The target is a BppU N-terminal domain-containing protein.

Target sequence: MSFFVVKNRIHLTRGDSAEFDLTIRDRVTGSVFIPGDGDRLTFTLKRFITDKDPVLTKTLGQGIRQEQDSCVLVFLPEDTRHLSCGRYIYEVKLVRGTGYTDTIIPARDFFLERSVMERGTE

Starting nanobody, numbered sequentially along the chain: QLQLVESGGGLVQAGGSMRLSCAASGTGTIYKGGWHRQAPGKQRELVAKISDDRTRYDDSVKGRFTISRDNTKNTVYLQMNSLKVEDTAVYYCAASGPDIIQPRYWGQGTQVTVSS

Here is the predicted structure of the unmutated complex.
């Protein structure tokens, strides 16, 4: 397995395909929140939190697939094959149709790891 | 980390029944389970999923298929009744853990063939 998660820290081998289930829960009731037509869910990846532009963005319909009551964050080889390996920071935000914004996953580590097949560039 | 193994596929006549099983091994527990299928020349599509005792089905299988989970065996099942030729596909199990973001694991697939 070339990807895994520990305490919301994502590990992904560069150039690999991966899917991550993203389950949004109401903090009080524990019930699963299902995004509606006007809601937006955004994954944002940066090298440094102070960077102006993200290196990768995924949204519902473009890199995040909704499967009825859950969301799937999808990575394809082309998403990462051009990125330097190392530590990045990601966050996940929900913007409701009303404009109300909630940070679902506050900034957490995303580690892009070198494949064994890629060793030898040093 | 979960390893998923599907079983129970094979050949069945239209109108027949078949039960698929997906057993997980390794470290971790199936919390969300699902079955997807891929017919020749088509994209893989969701068939059924189970989470928090909630079930969801694709419209094409509602009333004919039932997904269930046995937590003591770390296994997800798909009971398929009233099978149609259109149900012919490779069926894949998917599973993940309970937290807000978790890797999705896939099985190797099992062939289901429905003959007329």
């Amino acid at each position: 397995m070339s990807f895994f998660v520990v305490k919301n820290r994502i590990h992904l081998t560069r150039g690999d395909s991966a899917e991550f289930d993203l389950t949004i829960r109401d903090r009080v009731t524990g019930s699963v929140f299902i995004p509606g037509d006007g809601d937006r869910l955004t994954f944002t990846l940066k090298r440094f939190i102070t960077d102006k532009d993200p290196v990768l963005t995924k949204t519902l319909g473009q890199g995040i697939r909704q499967e009825q009551d859950s969301c799937v964050l999808v990575f394809l080889p082309e998403d990462t094959r051009h990125l330097s390996c190392g530590r990045y920071i990601y966050e996940v935000k929900l913007v409701r149709g009303t404009g109300y914004t909630d940070t679902i996953i506050p900034a957490r580590d995303f580690f892009l790891e070198r494949s064994v097949m890629e060793r030898g560039t040093e | 980390q979960l390893q998923l193994v599907e079983s129970g596929g094979g050949l069945v006549q239209a109108g027949g029944s078949m039960r698929l099983s997906c057993a997980a091994s390794g470290t971790g527990t199936i919390y969300k389970g699902g079955w997807h299928r891929q017919a020749p020349g088509k994209q893989r599509e969701l068939v059924a999923k189970i989470s928090d005792d909630r079930t969801r089905y694709d419209d094409s299988v509602k009333g004919r298929f039932t997904i269930s989970r046995d937590n003591t065996k770390n296994t997800v099942y798909l009971q398929m009744n009233s099978l149609k030729v259109e149900d012919t596909a490779v069926y894949y199990c998917a599973a993940s853990g309970p937290d807000i973001i978790q890797p999705r694991y896939w099985g190797q697939g099992t062939q289901v063939t429905v003959s007329s």

Every structure here is predicted, and every verdict on binding is computed from those structures rather than measured.

## Candidate 1: position 104

Mutating R to S at position 104, in the binder's CDR3, makes predicted binding far weaker than for the starting design, our first incumbent. R104 forms salt bridges with target E19, D21 and E67, rests against V72, and hydrogen-bonds to E19 backbone to backbone. Serine yields no reliable model of the complex, probably because a short, neutral side chain cannot complement this acidic patch.

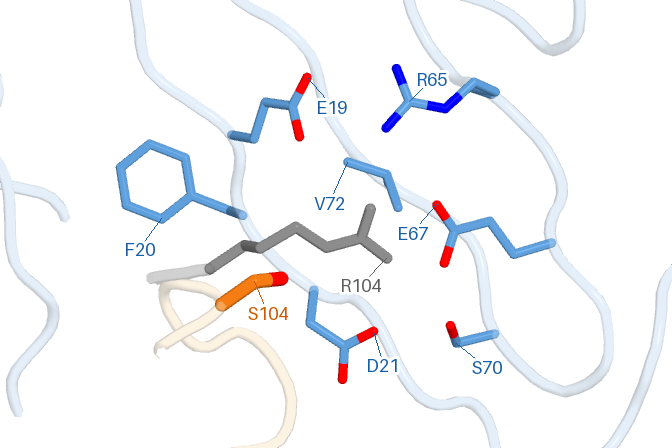
R to S at position 104 near target E19, D21 and E67, with the old side chain gray, the new one orange and target residues blue. Here and below, any dashes link polar atoms that lie close in one sampled model; the text follows the consensus of the predictions, so the two can differ.

## Candidate 2: position 104

With R to T at position 104, the model again finds the nanobody much less likely to bind and cannot place it with confidence. Threonine suits extended backbones like the one needed to pair with target E19, but it lacks arginine's charge and reach. Backbone preference alone appears insufficient.

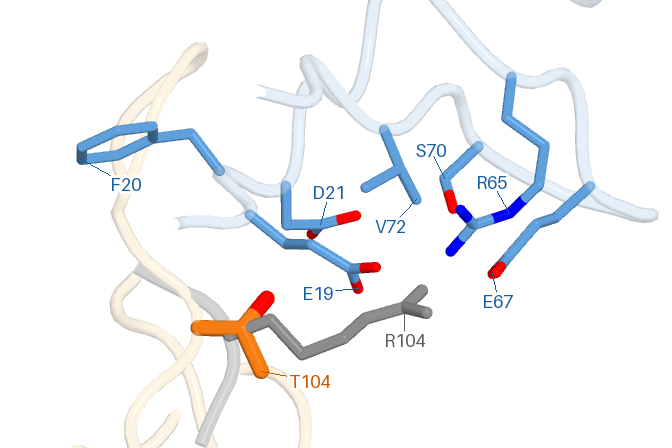
R to T at position 104, beside target E19, D21, E67 and V72.

## Candidate 3: position 100

Changing I to R at position 100 in CDR3 sharply weakens predicted binding. The incumbent's I100 lies against target I104 and I105 while its backbone pairs with T23. No dependable pose emerges for arginine, plausibly because its charged group is costly to hold against nonpolar side chains.

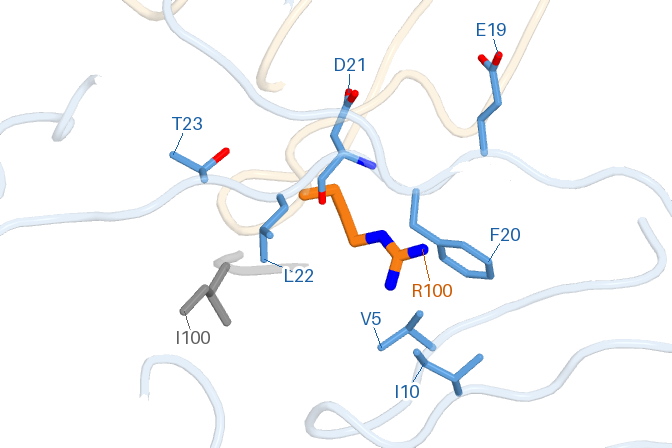
I to R at position 100, overlaid on the incumbent's pose near target L22 and T23.

## Candidate 4: positions 57 and 104

This candidate combines Y to H at position 57 with R to N at position 104, and it is far less likely to bind, by the model. In the incumbent, the backbone of Y57 in CDR2 hydrogen-bonds to target Q68. The new contacts are too uncertain to read. Losing R104's salt bridges could account for the drop, so the histidine cannot be judged.

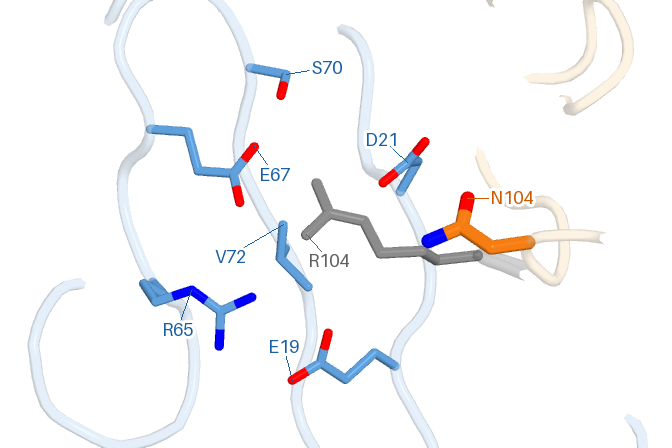
R to N at position 104, with target E19, D21 and E67.

## Candidate 5: position 57

Y to V at position 57 leaves predicted binding essentially unchanged, and the starting design remains the incumbent. The backbone hydrogen bond to target Q68 gives way to a glancing contact. Neither that bond nor the aromatic ring seems to contribute much.

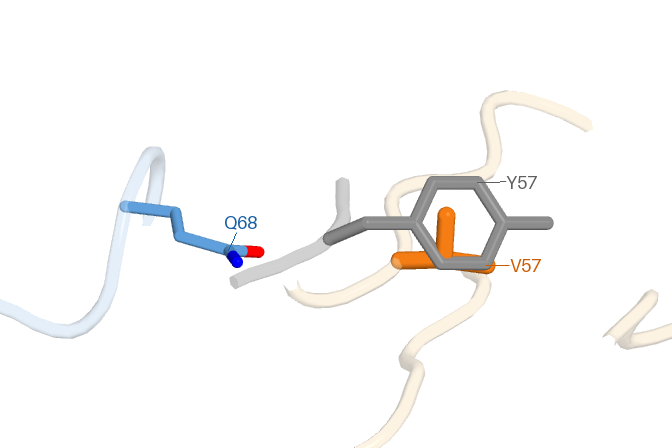
Y to V at position 57, next to target Q68.

## Candidate 6: position 32

K to L at position 32, in CDR1, gives much stronger predicted binding, and this candidate becomes the incumbent. Lysine leans on target D21 and hydrogen-bonds to T23, whereas leucine keeps only the D21 contact. Elsewhere, the salt bridge to target D69 passes from binder K49 to R54.

Removing a lysine beside an aspartate may seem unpromising, but this lysine makes no salt bridge with it. Leucine probably fills the space without the cost of stripping water from a charge.

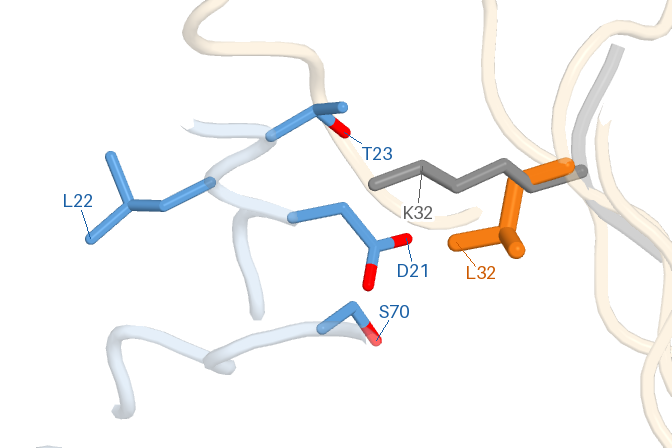
K to L at position 32, beside target D21 and T23.

## Candidate 7: positions 32 and 51

Together, L to I at position 32 and S to I at position 51 strengthen predicted binding, and both are carried forward. I32 meets target D21 as leucine does. In CDR2, S51 only grazes target D69, while I51 sits against D69 and S70. The backbone of binder P98 also gains a hydrogen bond to target R25. Fuller packing at 51 is a reasonable explanation, although the two mutations are not tested separately.

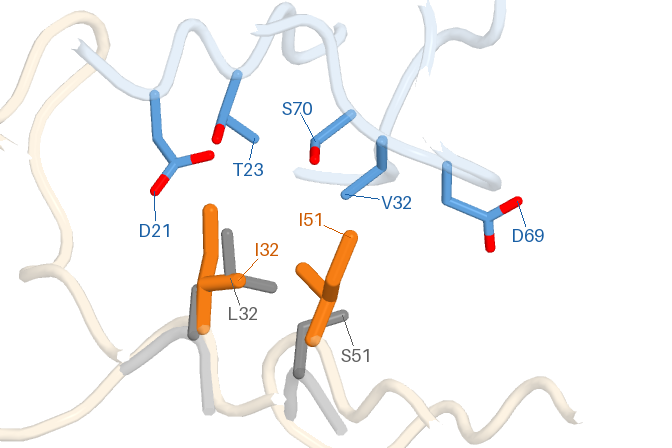
L to I at position 32 and S to I at position 51, with target D21, D69 and S70.

## Candidate 8: positions 31 and 56

Y to W at position 31 plus R to Y at position 56 is about as likely to bind as the incumbent, by the model, and neither is kept. W31 stays against target R25 but lacks tyrosine's hydrogen bond. Y56 retains contact with target Q68 and gives up arginine's salt bridge to D69. Binder L46 also loses target Q68, and binder P98 its bond to R25. The contacts do not explain why these losses cost so little.

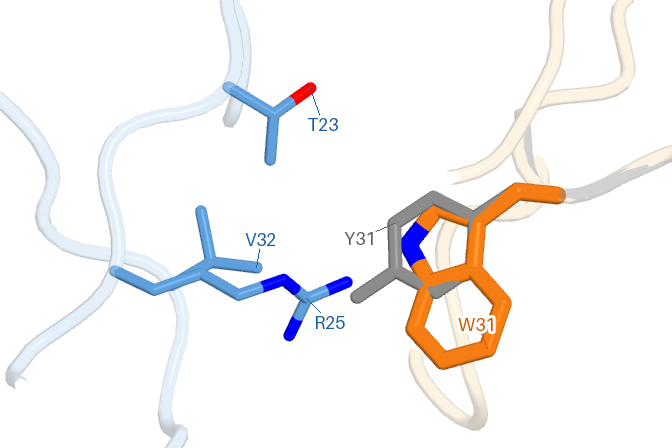
Y to W at position 31, near target T23, R25 and V32.

## Candidate 9: positions 32 and 100

Pairing I to W at position 32 with I to L at position 100 makes predicted binding much weaker. The incumbent's I32 touches target D21, and its I100 lies along the strand at target T23. The candidate has no trustworthy pose. Tryptophan may be too bulky, or leucine's different branching may disturb the fit, and either or both could be responsible.

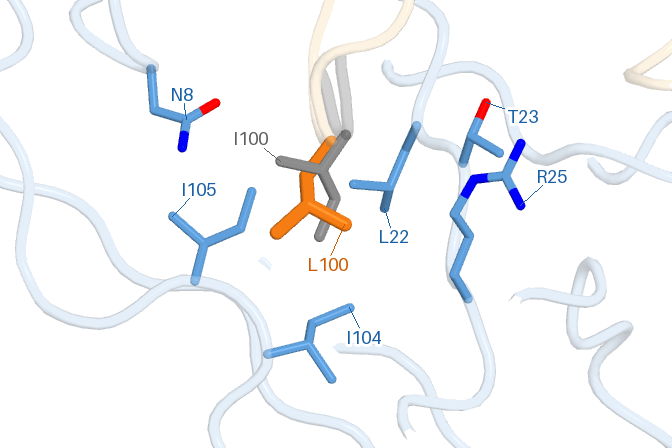
I to L at position 100, among target T23, I104 and I105.

## Candidate 10: position 99

The mutation D to G at position 99, in CDR3, makes the nanobody more likely to bind, by the model, and joins the incumbent. D99 has no persistent target partner, and G99 merely brushes target T23. Some contacts even disappear: binder Y31's packing against target R25, binder I51's against S70, and binder P98's bond to R25.

Direct contacts therefore do not explain the gain. Glycine may let the loop turn more easily, or removing a negative charge may help near an acidic surface.

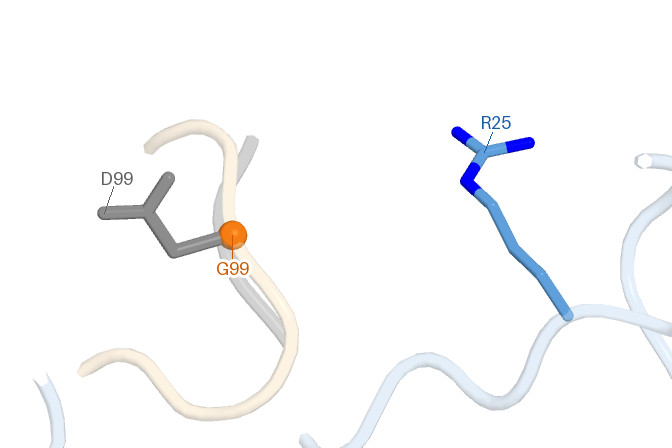
D to G at position 99, shown with target R25.

## Candidate 11: position 101

After I to Y at position 101, predicted binding falls steeply. Binder I101 nestles among target N8, I10, F20, L22 and I105, a mostly hydrophobic pocket. The model finds no convincing placement for the tyrosine variant, which suggests that the pocket cannot take a rigid ring tipped with a hydroxyl.

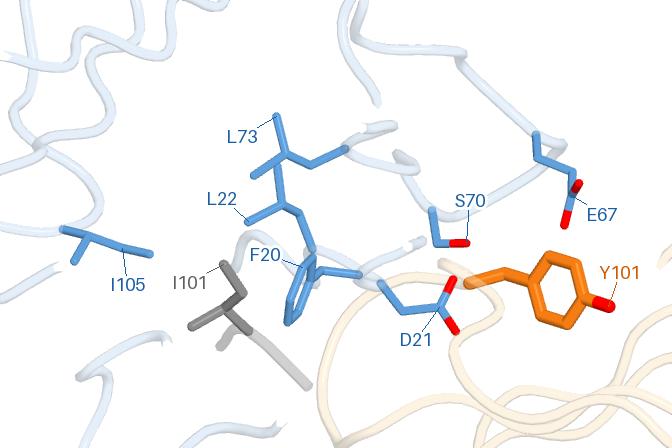
I to Y at position 101, overlaid on the incumbent's pose near target F20, L22 and I105.

## Candidate 12: positions 96 and 101

S to E at position 96 with I to M at position 101 gives far weaker predicted binding. S96 hydrogen-bonds to target D21, and glutamate replaces that bond with a negative charge close to D21's own. M101 remains in the pocket, losing target N8 and reaching L73.

Around them, binder Y31 loses its hydrogen bond to target R25, and binder I32 and L46 lose contact with D21 and E67, respectively. Binder I51 gains contact with target V32, and R104 regains a salt bridge to E19 that the incumbent lacks. Repulsion at D21 is a likely cause of the drop, but methionine may share the blame.

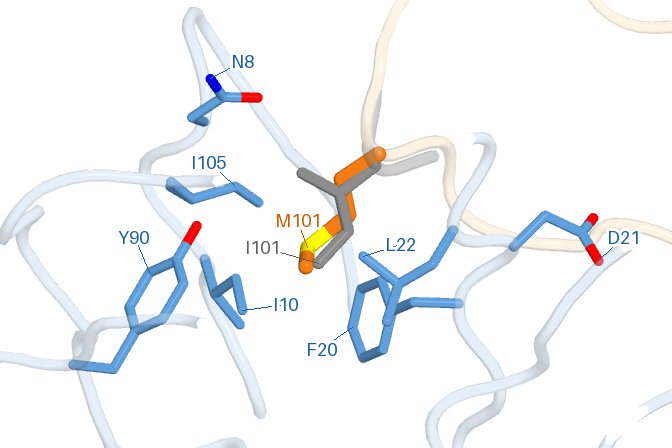
I to M at position 101, among target I10, F20, L22 and I105.

## Candidate 13: position 58

D to Y at position 58, in CDR2, makes no appreciable difference to predicted binding, so the incumbent stands. Neither residue holds a steady contact with the target, which is presumably why so large a change in chemistry is tolerated.

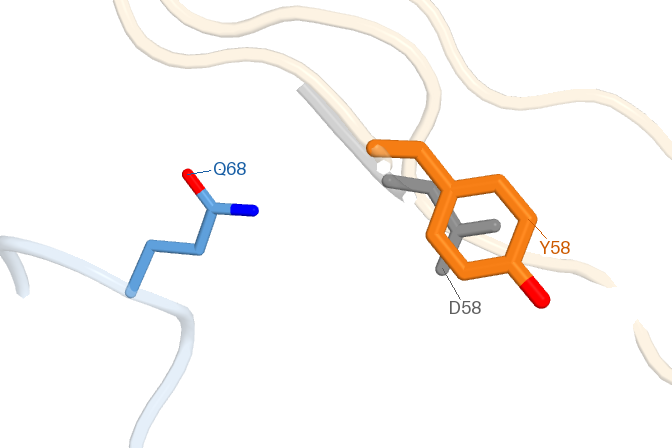
D to Y at position 58, shown with target Q68.

## Candidate 14: positions 54 and 104

With R to Y at position 54 and R to A at position 104, the model rates binding as far less likely. In the incumbent, R54 forms a salt bridge with target D69, and R104 with D21 and E67. Neither replacement can pair with those charges, and the resulting pose is uncertain. Since mutating R104 alone is so damaging in earlier candidates, this says little about R54.

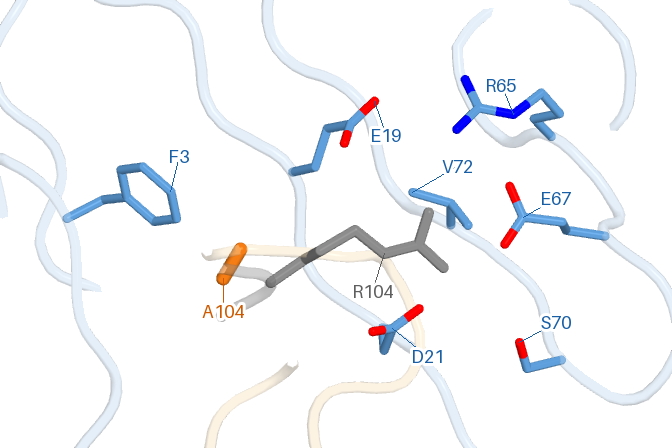
R to A at position 104, overlaid on the incumbent's pose beside target E19, D21 and E67.

## Candidate 15: position 103

P to W at position 103, in CDR3, greatly weakens predicted binding. The compact proline fits against target F3, F4, V5 and F20, while the tryptophan variant cannot be positioned reliably. A hydrophobic site does not necessarily have room for a larger ring, and proline's restraint on the backbone may also matter.

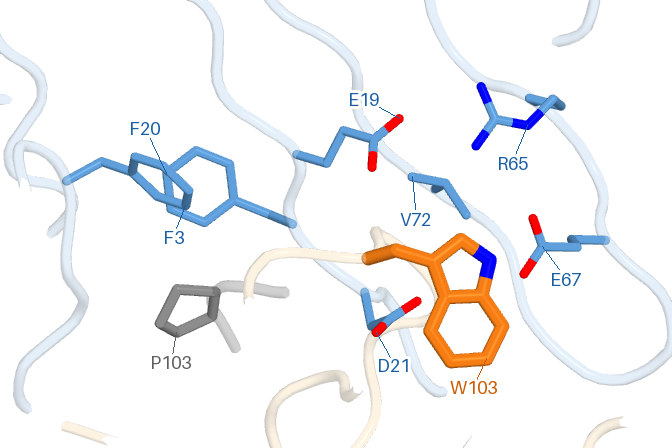
P to W at position 103, overlaid on the incumbent's pose near target F3 and F20.

## Candidate 16: position 105

Predicted binding holds about level with Y to V at position 105, and the mutation is not adopted. Tyrosine rests on target M1, which valine scarcely reaches. This contact at the end of the target chain appears dispensable.

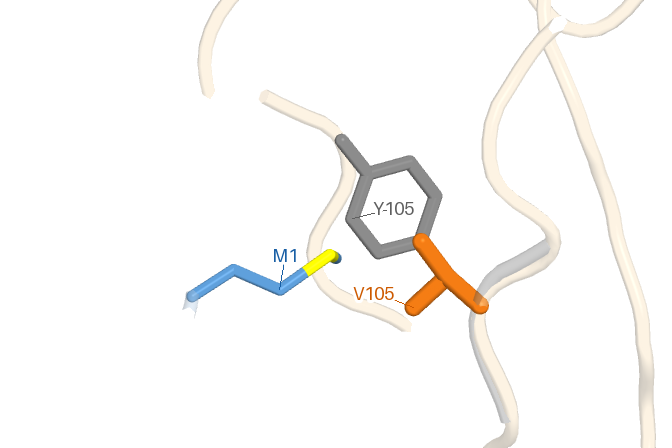
Y to V at position 105, next to target M1.

## The resulting design and what the target wants

The best design overall is candidate 10, whose predicted binding is far stronger than the start's and whose interface is modelled with confidence. Relative to the start, it carries K to I at position 32, S to I at position 51 and D to G at position 99.

Its sequence: QLQLVESGGGLVQAGGSMRLSCAASGTGTIYIGGWHRQAPGKQRELVAKIIDDRTRYDDSVKGRFTISRDNTKNTVYLQMNSLKVEDTAVYYCAASGPGIIQPRYWGQGTQVTVSS

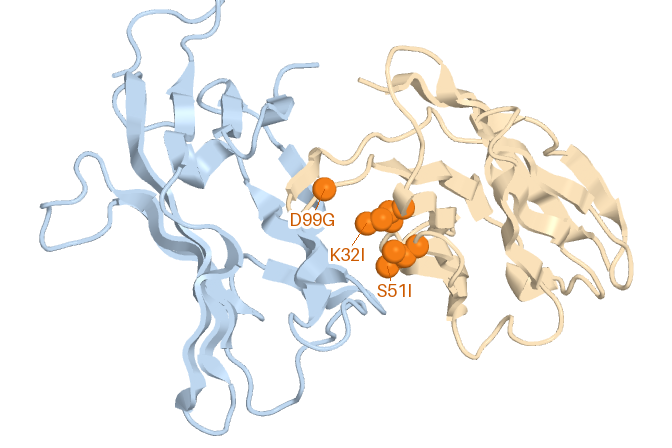
The whole final complex, with the target pale blue, the binder pale orange and side chains that differ from the start as orange spheres.

The predictions favor a CDR3 that runs alongside a target strand, with the backbones of binder I100, Q102 and R104 bonded to target T23, D21 and E19. They favor isoleucine at 100 and 101 and proline at 103, closely fitted to the neighboring hydrophobic surface. At 104 they favor a long, positive arginine reaching the acidic patch, even with target R65 nearby.

Around this core, the model prefers a medium-sized aliphatic residue at binder position 32 and glycine over aspartate at 99. Isoleucine at 51 and a small hydrogen-bonding serine at 96 are also favored, though the evidence for each comes from paired mutations. Binder positions 57, 58 and 105 tolerate the changes tried, as do 31 and 56 together.

The predictions argue against a short, neutral residue at 104, a positive charge at 100, and large aromatic rings at 101 or 103. Less certainly, they also argue against bulk at 32 and a negative charge at 96, both of which face target D21.